The target, a helix-turn-helix transcriptional regulator from Streptomyces: MEPRRNHDPASVRRKRIEAGLKQKELAFRVGISTPHMSSIEHGRVSPSPPVLLRLAAALGCEVPDLMPPHEAVSA

The starting binder, an antibody Fv: VH: QVELVQSGAEVKKPGESLKISCKGSGYTFIFDQAGWVRQAPGKGLEWMGEIYTDDDDIEYSPSFQGQVTISADKSISTAYLQWSSLKASDTAMYYCARESDGTTGYAYWGQGTLVTVSS VL: DIALTQPASVSGSPGQSITISCTGTSSDIRGFNLLSWYQQHPGKAPKLMIYEVSKRPSGVSNRFSGSKSGNTASLTISGLQAEDEADYYCSSYVYSPTETVFGGGTKLTVL

Backbone model:
């Protein structure tokens, strides 16, 4: 059973790497543990809406940039 | 479900080297983290450090920095804890542990590896 | 760094409620949102009882609850049973530097 996701894991990982951040550095800025950050990037857990918002802010992008393509298009 | 299986108990002498292991497994398991926790006989839990394999990043407790080496081999889902020169004070139970997804805290623990260092 | 202080021991009678405290410094309050409690019986690995202050993992009895006020976290065990006799550790995730810290542990005796 695949968990439902608010985000695109590959986009989150790509944006973090482009920002030059380690997982621990992004986790610090977002207020989650480093293993939690890893779980988000591997698609094992969905970030809550507040966490997703803080991810976008820390990565210098918009929430839709981190969301699945279908949801970004469907609006 | 995740399972962590540690290498067997060790009896060593001061000055010897040692490398103990922790192998993770489970359906859809991804080996991205492993923590090490020490417990000396009759004492409390002490966090030693953790490895994050996505970045090859290692955090050590200040108390253990330079005293041990934490490493991993992702290809076999195994983390390691290593001493170059054991001391009698290294006698303890050593646990590996990891978080469950989205749960901050060690939900999964190995069975422990007892290391006894005596002359 | 955050240091976590617990009482060395607490005791209670079967059926009572008891509370174990865990007090940290105020230097990193974000660590207190990521506080956990572990139960350890003799000869066994620790078991996660509470995470993120007040959340219970699947399979943990609702007799165990967690809370915090300021920089003191509390584990409350209601309806105390003989099997609850164990050592209890609080633990916090800390960001600067990134580490996990355990409290010194509390021995719970059920009288």
């Amino acid at each position: 059973m695949e968990p439902r996701r608010n985000h695109d894991p590959a986009s989150v990982r790509r944006k973090r790497i482009e920002a030059g951040l380690k997982q621990k550095e992004l986790a610090f800025r977002v207020g989650i543990s480093t293993p939690h950050m890893s779980s988000i990037e591997h698609g094992r857990v969905s970030p809550s809406p507040p966490v997703l918002l803080r991810l976008a802010a820390a990565l210098g992008c918009e929430v839709p940039d981190l969301m699945p393509p279908h949801e970004a298009v469907s609006a | 479900q995740v399972e962590l299986v540690q290498s067997g108990a060790e009896v060593k002498k001061p000055g010897e080297s040692l490398k103990i292991s922790c192998k993770g497994s489970g359906y859809t398991f991804i080996f991205d983290q492993a923590g090490w926790v020490r417990q000396a006989p009759g004492k409390g839990l002490e966090w030693m450090g953790e490895i994050y394999t996505d970045d090859d990043d290692i955090e050590y407790s200040p108390s253990f920095q330079g005293q041990v080496t934490i490493s991993a081999d992702k290809s076999i889902s195994t983390a390691y804890l290593q001493w170059s020169s054991l001391k009698a004070s290294d006698t303890a139970m050593y646990y590996c542990a990891r978080e469950s997804d989205g749960t901050t805290g060690y939900a999964y623990w190995g069975q422990g590896t007892l290391v006894t260092v005596s002359s | 760094d955050i240091a976590l202080t617990q009482p060395a021991s607490v005791s209670g009678s079967p059926g009572q409620s008891i509370t174990i405290s865990c007090t940290g410094t105020s230097s990193d309050i974000r660590g207190f949102n990521l506080l956990s409690w572990y139960q350890q019986h003799p000869g066994k690995a620790p078991k996660l009882m509470i995470y993120e202050v007040s959340k219970r993992p699947s399979g943990v009895s609702n007799r165990f609850s967690g809370s915090k006020s300021g920089n003191t976290a509390s584990l409350t065990i209601s309806g105390l049973q003989a099997e609850d006799e164990a050592d209890y550790y609080c633990s916090s995730y800390v960001y600067s530097p990134t580490e996990t810290v355990f409290g010194g542990g509390t021995k719970l005796t059920v009288l």

The site spans helices and loops. Its center offers Phe28 and Pro35 for packing and Ser33, Thr34, Ser38 and Ser39 for hydrogen bonds, with arginines and lysines around them. Binder residues are always marked heavy or light, and unmarked residues are the target's. Numbering is sequential along each chain. All structures and outcomes here come from computed predictions of the interface, not from measurements.

Suppose heavy glutamine 33 to isoleucine, heavy glutamate 99 to threonine and heavy aspartate 101 to threonine are introduced together. What happens to binding? It probably weakens greatly, so the starting design remains the baseline, the best design so far. There, heavy Gln33 rests on Pro35, heavy Glu99 hydrogen-bonds to Ser33, and heavy Asp101 bonds to Ser39 and forms a salt bridge with Arg44. The variant cannot be placed reliably, so blaming the loss of these contacts is only an inference.

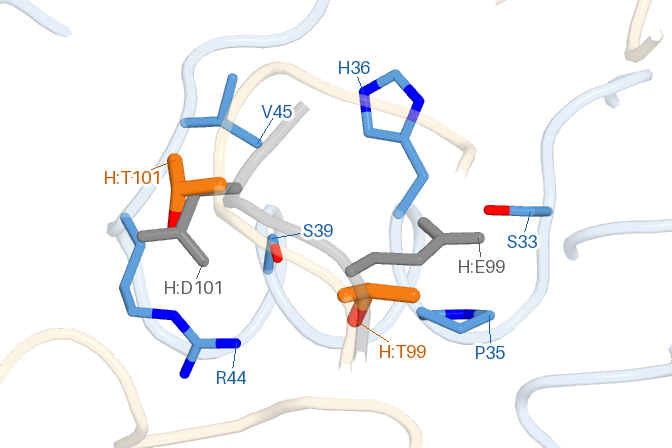
Heavy glutamate 99 and aspartate 101 to threonine, overlaid on the earlier pose near Ser33, Ser39 and Arg44, with old side chains gray, new ones orange and target residues blue. Here and below, any dashes link polar atoms that lie close in one sampled model; only those that persist from model to model count as bonds in the text.

Is light tyrosine 93 to lysine expected to increase affinity? No, little change is expected, and the baseline stays. The tyrosine touches Ser33 and hydrogen-bonds to Thr34, whereas the lysine lies against Phe28 in a shifted pose. Heavy Asp32 loses its bonds to Ser38 and Arg44, but new heavy-chain packing on Lys22 and Lys24 may compensate.

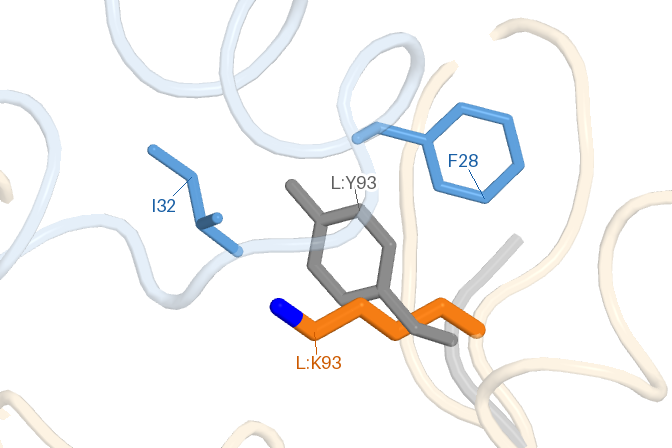
Light tyrosine 93 to lysine near Phe28 and Ile32, with the old binder overlaid on the new pose.

Do heavy aspartate 101 to glutamate, heavy threonine 103 to isoleucine and light valine 94 to isoleucine raise predicted binding? They do, and all three enter the baseline. As the pose shifts, heavy Glu101 gives up the Arg44 salt bridge but keeps the Ser39 bond, packs against Pro35 and His36, and bonds through its backbone to Ser33. Its extra methylene may suit this stretch, though the step does not isolate it. Heavy Ile103 only grazes Ser33, and light Ile94 makes no lasting contact.

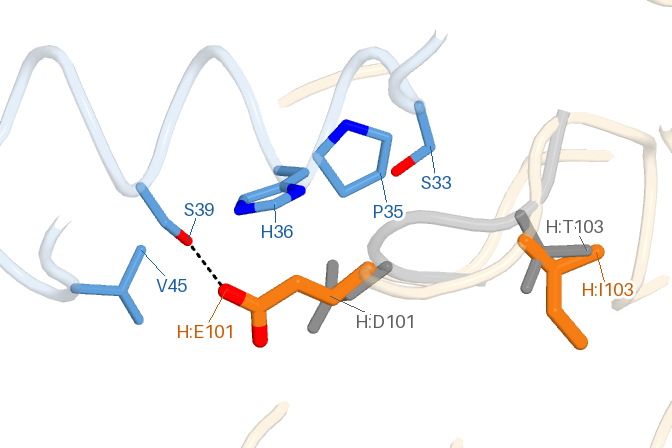
Heavy aspartate 101 to glutamate and heavy threonine 103 to isoleucine near Ser33, Pro35, His36 and Ser39, with the old binder overlaid on the new pose.

Do heavy aspartate 32 to glutamate, heavy aspartate 55 to glutamate and heavy serine 100 to glycine make the binder stickier? No, it is predicted to be less sticky, and none is kept. In a shifted pose, heavy Glu32 trades Pro35 and Ser38 for Ser39 and Arg44. Heavy Glu55 holds Arg16 and Gln23 but loses Arg13, and heavy Gly100 drops a backbone bond to Ser33, perhaps because glycine loosens the loop.

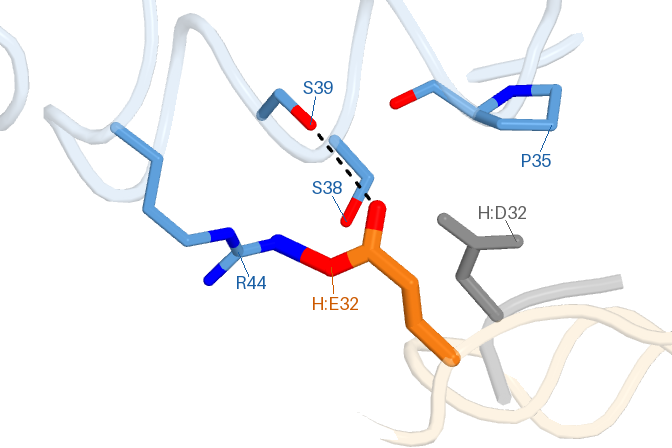
Heavy aspartate 32 to glutamate, with Pro35, Ser38, Ser39 and Arg44.

Is it true that heavy isoleucine 30 to valine, light tyrosine 93 to lysine and light threonine 98 to tyrosine leave binding unaffected? No, predicted binding rises, and all three carry forward. Light Tyr98 replaces a hydrogen bond to Glu25 with packing against Glu25 and Phe28. Heavy Val30 still touches Arg44, while light Lys93 keeps Phe28 and releases Lys24, which gains salt bridges to heavy Asp57 and heavy Glu59. Either the new ring or those charge pairs could account for the gain.

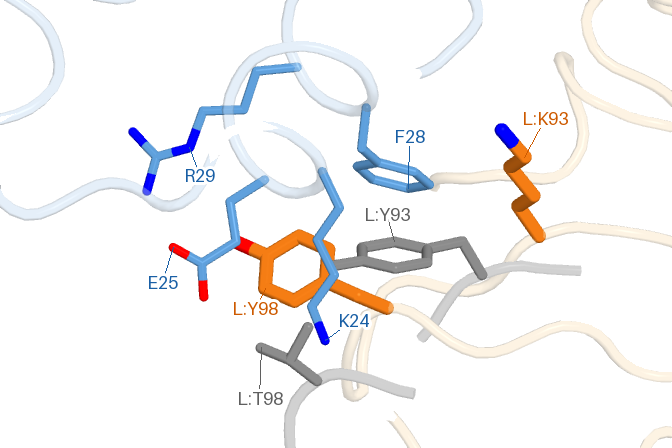
Light threonine 98 to tyrosine and light tyrosine 93 to lysine, with Lys24, Glu25 and Phe28.

What do heavy isoleucine 58 to tyrosine, heavy glutamate 99 to tyrosine and heavy glutamate 101 to tryptophan do to binding? They severely impair it in the prediction and are dropped. Heavy Ile58 has no stable contact to lose, but the two glutamates supply hydrogen bonds to Ser33, Thr34 and Ser39. Bulky rings may not fit there, although the variant has no dependable pose to confirm this.

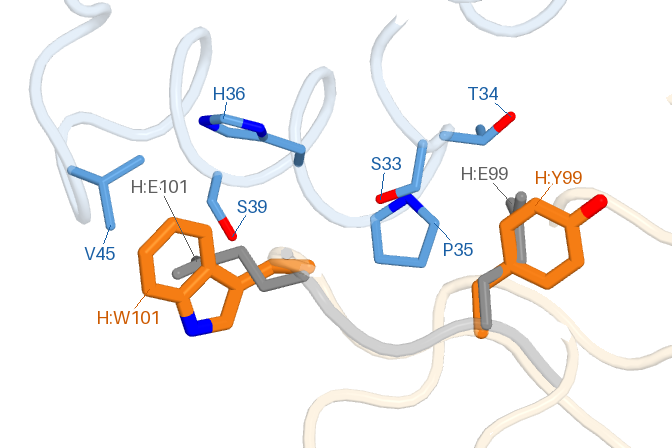
Heavy glutamate 101 to tryptophan and heavy glutamate 99 to tyrosine, with Ser33, Thr34, Pro35 and Ser39.

Suppose heavy aspartate 55 to asparagine is introduced alone. What happens to binding? It likely weakens sharply, so the aspartate stays. The aspartate packs against Gln23 and bonds to its backbone, while the asparagine holds no lasting contact. The salt bridge from heavy Asp57 to Lys24 also goes. Since the two side chains are similar in size, negative charge near Arg16 and Lys22 probably matters.

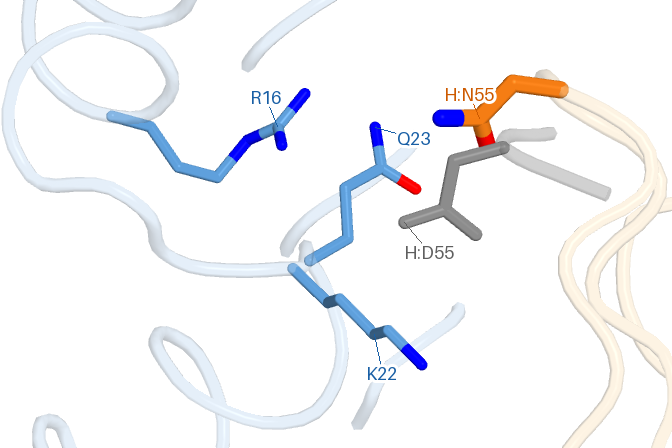
Heavy aspartate 55 to asparagine, with Arg16, Lys22 and Gln23.

Is heavy tyrosine 52 to tryptophan expected to increase affinity? Yes, an increase is expected, and it joins the baseline. Both rings lie against Lys24 and Thr34, but tryptophan, with its broader face and ring NH, adds a hydrogen bond to Thr34. Heavy Asp54 also gains a salt bridge to Arg13. These gains appear to outweigh contacts lost elsewhere with Lys22, Glu25 and Phe28.

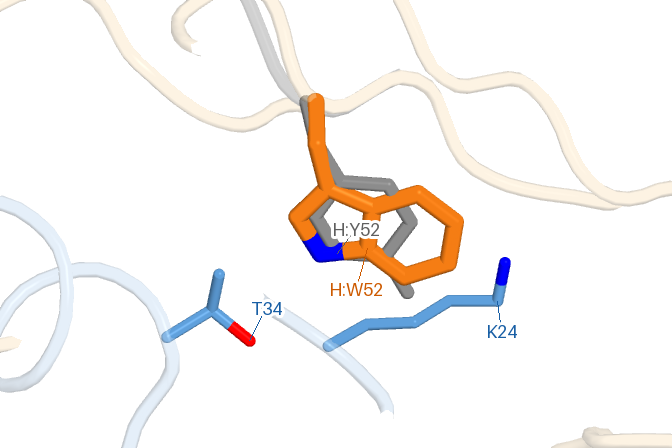
Heavy tyrosine 52 to tryptophan, with Lys24 and Thr34.

Do heavy aspartate 32 to asparagine, heavy glutamate 101 to aspartate and light tyrosine 98 to lysine raise predicted binding? They don't; they lower it greatly, and the baseline holds. Heavy Asn32 and heavy Asp101 both lose packing on Pro35, though the latter keeps its Ser33 and Ser39 bonds. Light Lys98 leaves Lys24 to pair with Glu25, and heavy Trp52 loses its Lys24 packing and Thr34 bond. The new charge pairing seems unable to offset these losses.

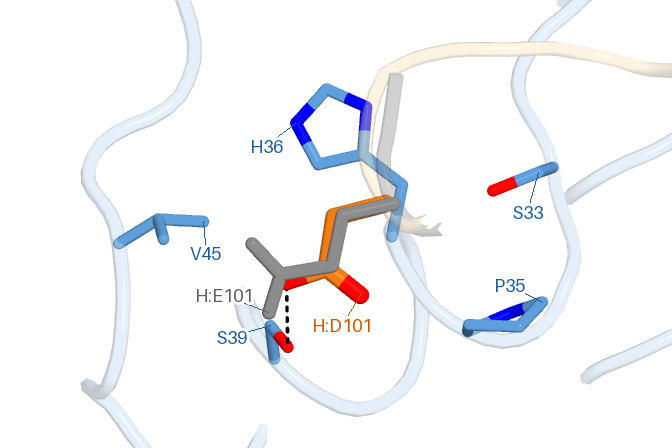
Heavy glutamate 101 to aspartate, with Ser33, Pro35, His36 and Ser39.

Do heavy valine 30 to alanine, heavy serine 100 to arginine and light tyrosine 98 to tryptophan make the binder stickier? No, it is modelled as less sticky, and they are set aside. The smaller heavy Ala30 scarcely reaches Arg44, and heavy Arg100 merely keeps the backbone bond to Ser33. Light Trp98 adds Phe28 packing, but heavy Trp52 loses its Thr34 bond and heavy Asp54 its Arg13 bridge, which may cost more.

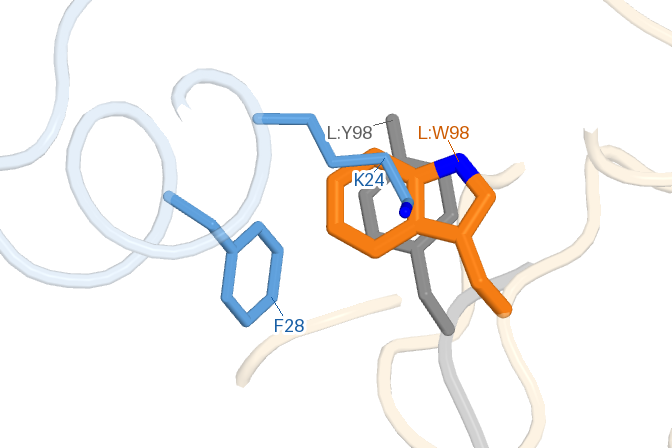
Light tyrosine 98 to tryptophan, with Lys24 and Phe28.

Is it true that heavy isoleucine 58 to threonine, light asparagine 33 to lysine and light leucine 34 to tyrosine leave binding unaffected? No, computed binding rises, and this becomes the baseline. Light Tyr34 keeps the leucine's packing on Phe28 and Gly31 and hydrogen-bonds to the backbone of both, which a leucine side chain cannot do. That is a plausible but unisolated cause. Light Lys33 only brushes Gly31, and heavy Thr58 makes no stable contact, though nearby heavy Asp55 regains its Arg16 bridge.

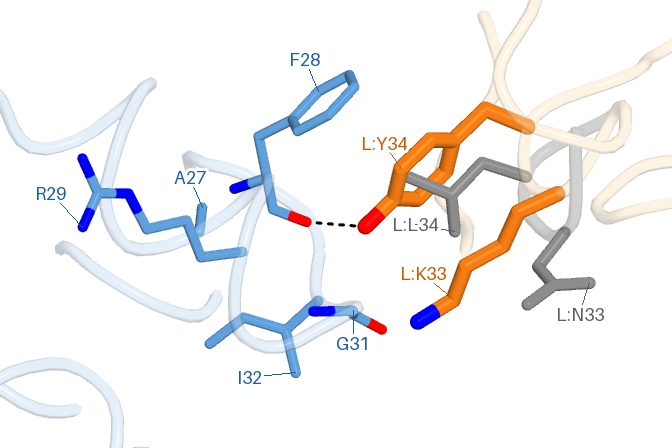
Light leucine 34 to tyrosine and light asparagine 33 to lysine, with Phe28 and Gly31.

What do heavy valine 30 to glycine, heavy aspartate 32 to threonine and light isoleucine 94 to tyrosine do to binding? They are predicted to impair it and are not kept. Heavy Gly30 has no side chain to lay against Arg44, and heavy Thr32 moves from Pro35 to Ser38. Light Tyr94, like the isoleucine, just skims Phe28, so it seems to offer little in return.

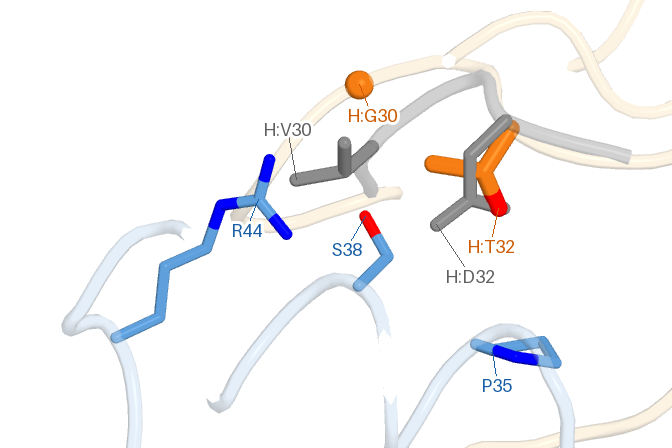
Heavy aspartate 32 to threonine and heavy valine 30 to glycine, with Pro35, Ser38 and Arg44.

Suppose heavy aspartate 32 to serine, heavy aspartate 55 to phenylalanine and light tyrosine 95 to phenylalanine are introduced. What happens to binding? It probably falls steeply, and the baseline stands. The binder adopts a different pose, with heavy Phe55 against Pro35, His36 and Ser39 instead of Arg16 and Gln23. Heavy Ser32 loses Pro35, while light Phe95 retains Glu25 and Phe28. This fits the idea that heavy Asp55 is a charged anchor.

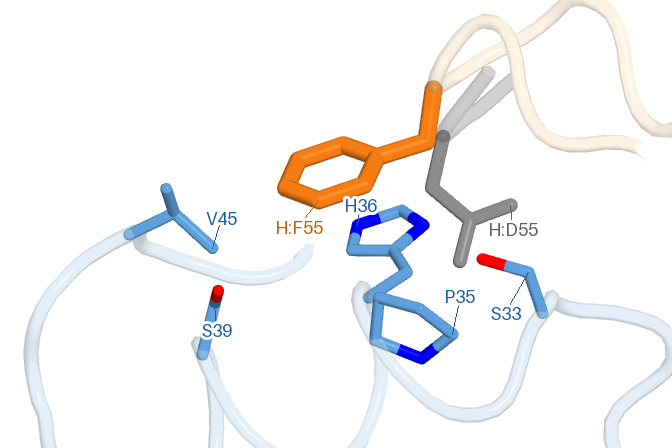
Heavy aspartate 55 to phenylalanine near Pro35, His36 and Ser39, with the old binder overlaid on the new pose.

Are heavy tryptophan 52 to aspartate, heavy threonine 104 to proline and light isoleucine 94 to aspartate expected to increase affinity? No, a large decrease is expected, so none carries forward. Heavy Asp52 still touches Lys24 and Thr34 and even forms a salt bridge with the lysine, but it offers far less surface than the ring. Heavy Pro104 loosens the packing on Ile32 and Ser33, and light Asp94 remains marginal. Poorer packing may explain the drop.

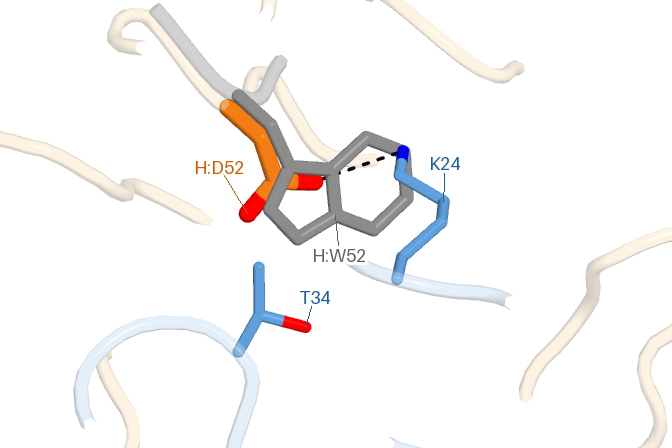
Heavy tryptophan 52 to aspartate, with Lys24 and Thr34.

Do heavy tryptophan 52 to glutamate, heavy glutamate 101 to aspartate and light lysine 33 to glutamate raise predicted binding? They don't; they lower it sharply and are discarded. Heavy Glu52 touches Gln23 and Thr34 but leaves Lys24. Heavy Asp101 still bonds to Ser39 without packing against it, and light Glu33 loses a faint touch on Gly31. Adding acids does not by itself appear to satisfy this basic site.

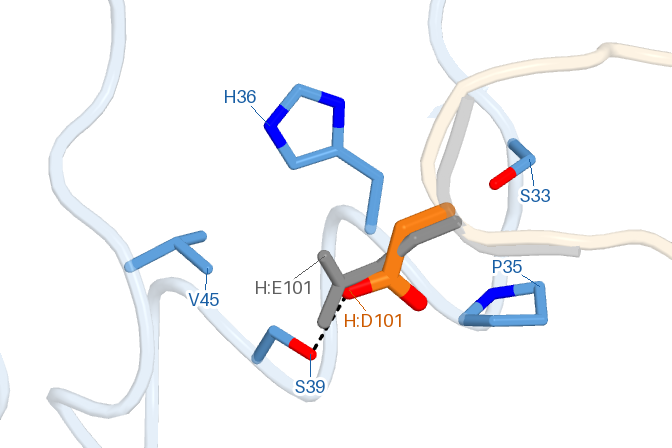
Heavy glutamate 101 to aspartate, beside Ser33, His36 and Ser39.

Do heavy aspartate 32 to histidine, heavy tryptophan 52 to alanine and heavy aspartate 54 to threonine make the binder stickier? No, it is predicted to be far less sticky, and the baseline stays. Heavy His32 gains bonds to Ser38 and Arg44, but heavy Ala52 loses Thr34 and hardly reaches Lys24. Heavy Thr54 keeps Gln23 and some His42 packing while losing the bonds to Arg13, Ser38 and His42. Either loss could dominate.

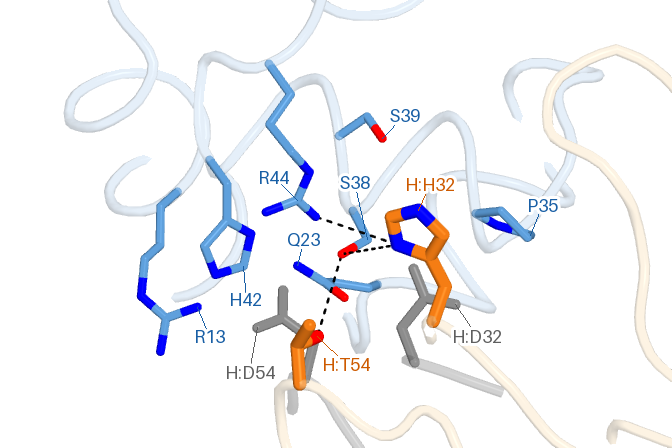
Heavy aspartate 54 to threonine and heavy aspartate 32 to histidine, with Arg13, Gln23, Ser38, His42 and Arg44.

Is it true that light glycine 31 to tryptophan leaves binding unaffected? Yes, predicted binding is essentially unaffected, and the glycine stays. Neither residue makes lasting contact with the target, so the large ring presumably has nothing to grip.

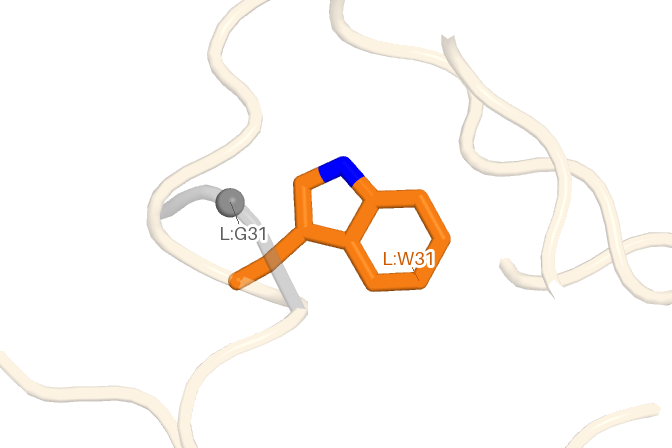
Light glycine 31 to tryptophan, with the old binder overlaid on the new pose and no target residue near enough to draw.

What do heavy glutamate 101 to aspartate, light isoleucine 94 to glycine and light tyrosine 95 to serine do to binding? They impair computed binding and are not adopted. Heavy Asp101 keeps His36 but loses Ser33 and Ser39. Light Ser95 gives up the ring's packing on Glu25 and Phe28, while light Gly94 stays peripheral. Shorter side chains seem to thin the interface on both chains.

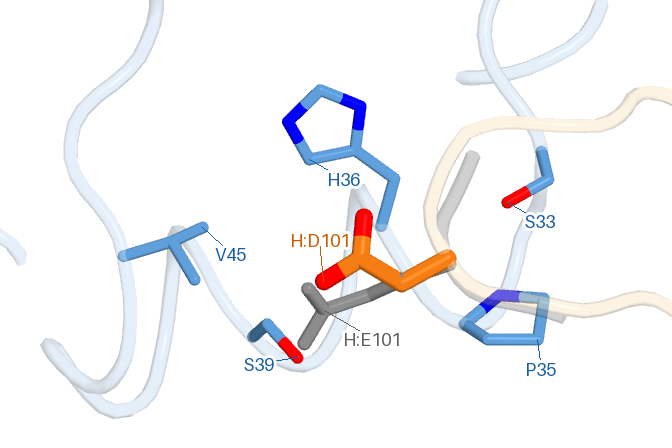
Heavy glutamate 101 to aspartate, near Ser33, Pro35, His36 and Ser39.

The best design comes from the step that introduces light Tyr34, and it is predicted to bind far better than the start, with a confidently modelled interface: VH: QVELVQSGAEVKKPGESLKISCKGSGYTFVFDQAGWVRQAPGKGLEWMGEIWTDDDDTEYSPSFQGQVTISADKSISTAYLQWSSLKASDTAMYYCARESEGITGYAYWGQGTLVTVSS VL: DIALTQPASVSGSPGQSITISCTGTSSDIRGFKYLSWYQQHPGKAPKLMIYEVSKRPSGVSNRFSGSKSGNTASLTISGLQAEDEADYYCSSKIYSPYETVFGGGTKLTVL

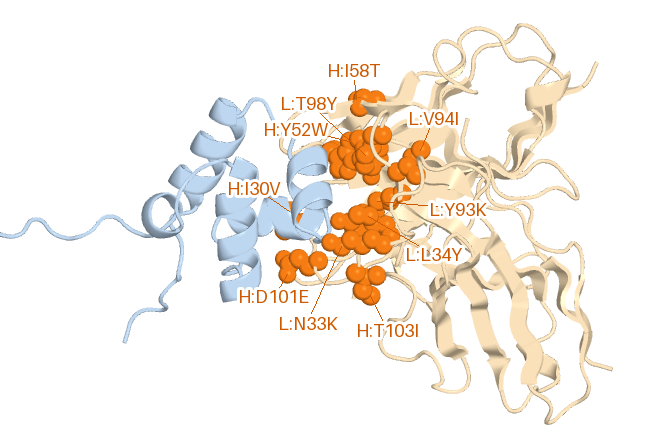
The whole final complex, with the target pale blue, the binder pale orange and side chains that differ from the start as orange spheres.

The predictions favor well-placed acids facing the target's basic residues: heavy Asp54 at Arg13, with bonds to Gln23, Ser38 and His42; heavy Asp55 at Arg16 and Gln23; and heavy Asp57 and heavy Glu59 at Lys24. Along the stretch from Ser33 to Ser39, they favor the reach and hydrogen bonding of heavy Glu99 and heavy Glu101, supported by heavy Asp32, heavy Ser100 and heavy Thr104.

They also favor rings where there is surface to cover: heavy Trp52 on Lys24 and Thr34, light Tyr34 on Phe28 and Gly31, light Tyr95 on Glu25 and Phe28, and light Tyr98 on Lys24. Heavy Val30 adds aliphatic packing on Arg44. Single substitutions directly support heavy Trp52 and heavy Asp55, while the other preferences are inferred from contacts and combined steps.

The predictions argue against removing the charge of heavy Asp55 and, less directly, against replacing heavy Trp52 with a small or acidic residue, shortening heavy Val30 or heavy Glu101, and putting bulky rings at heavy positions 99 and 101.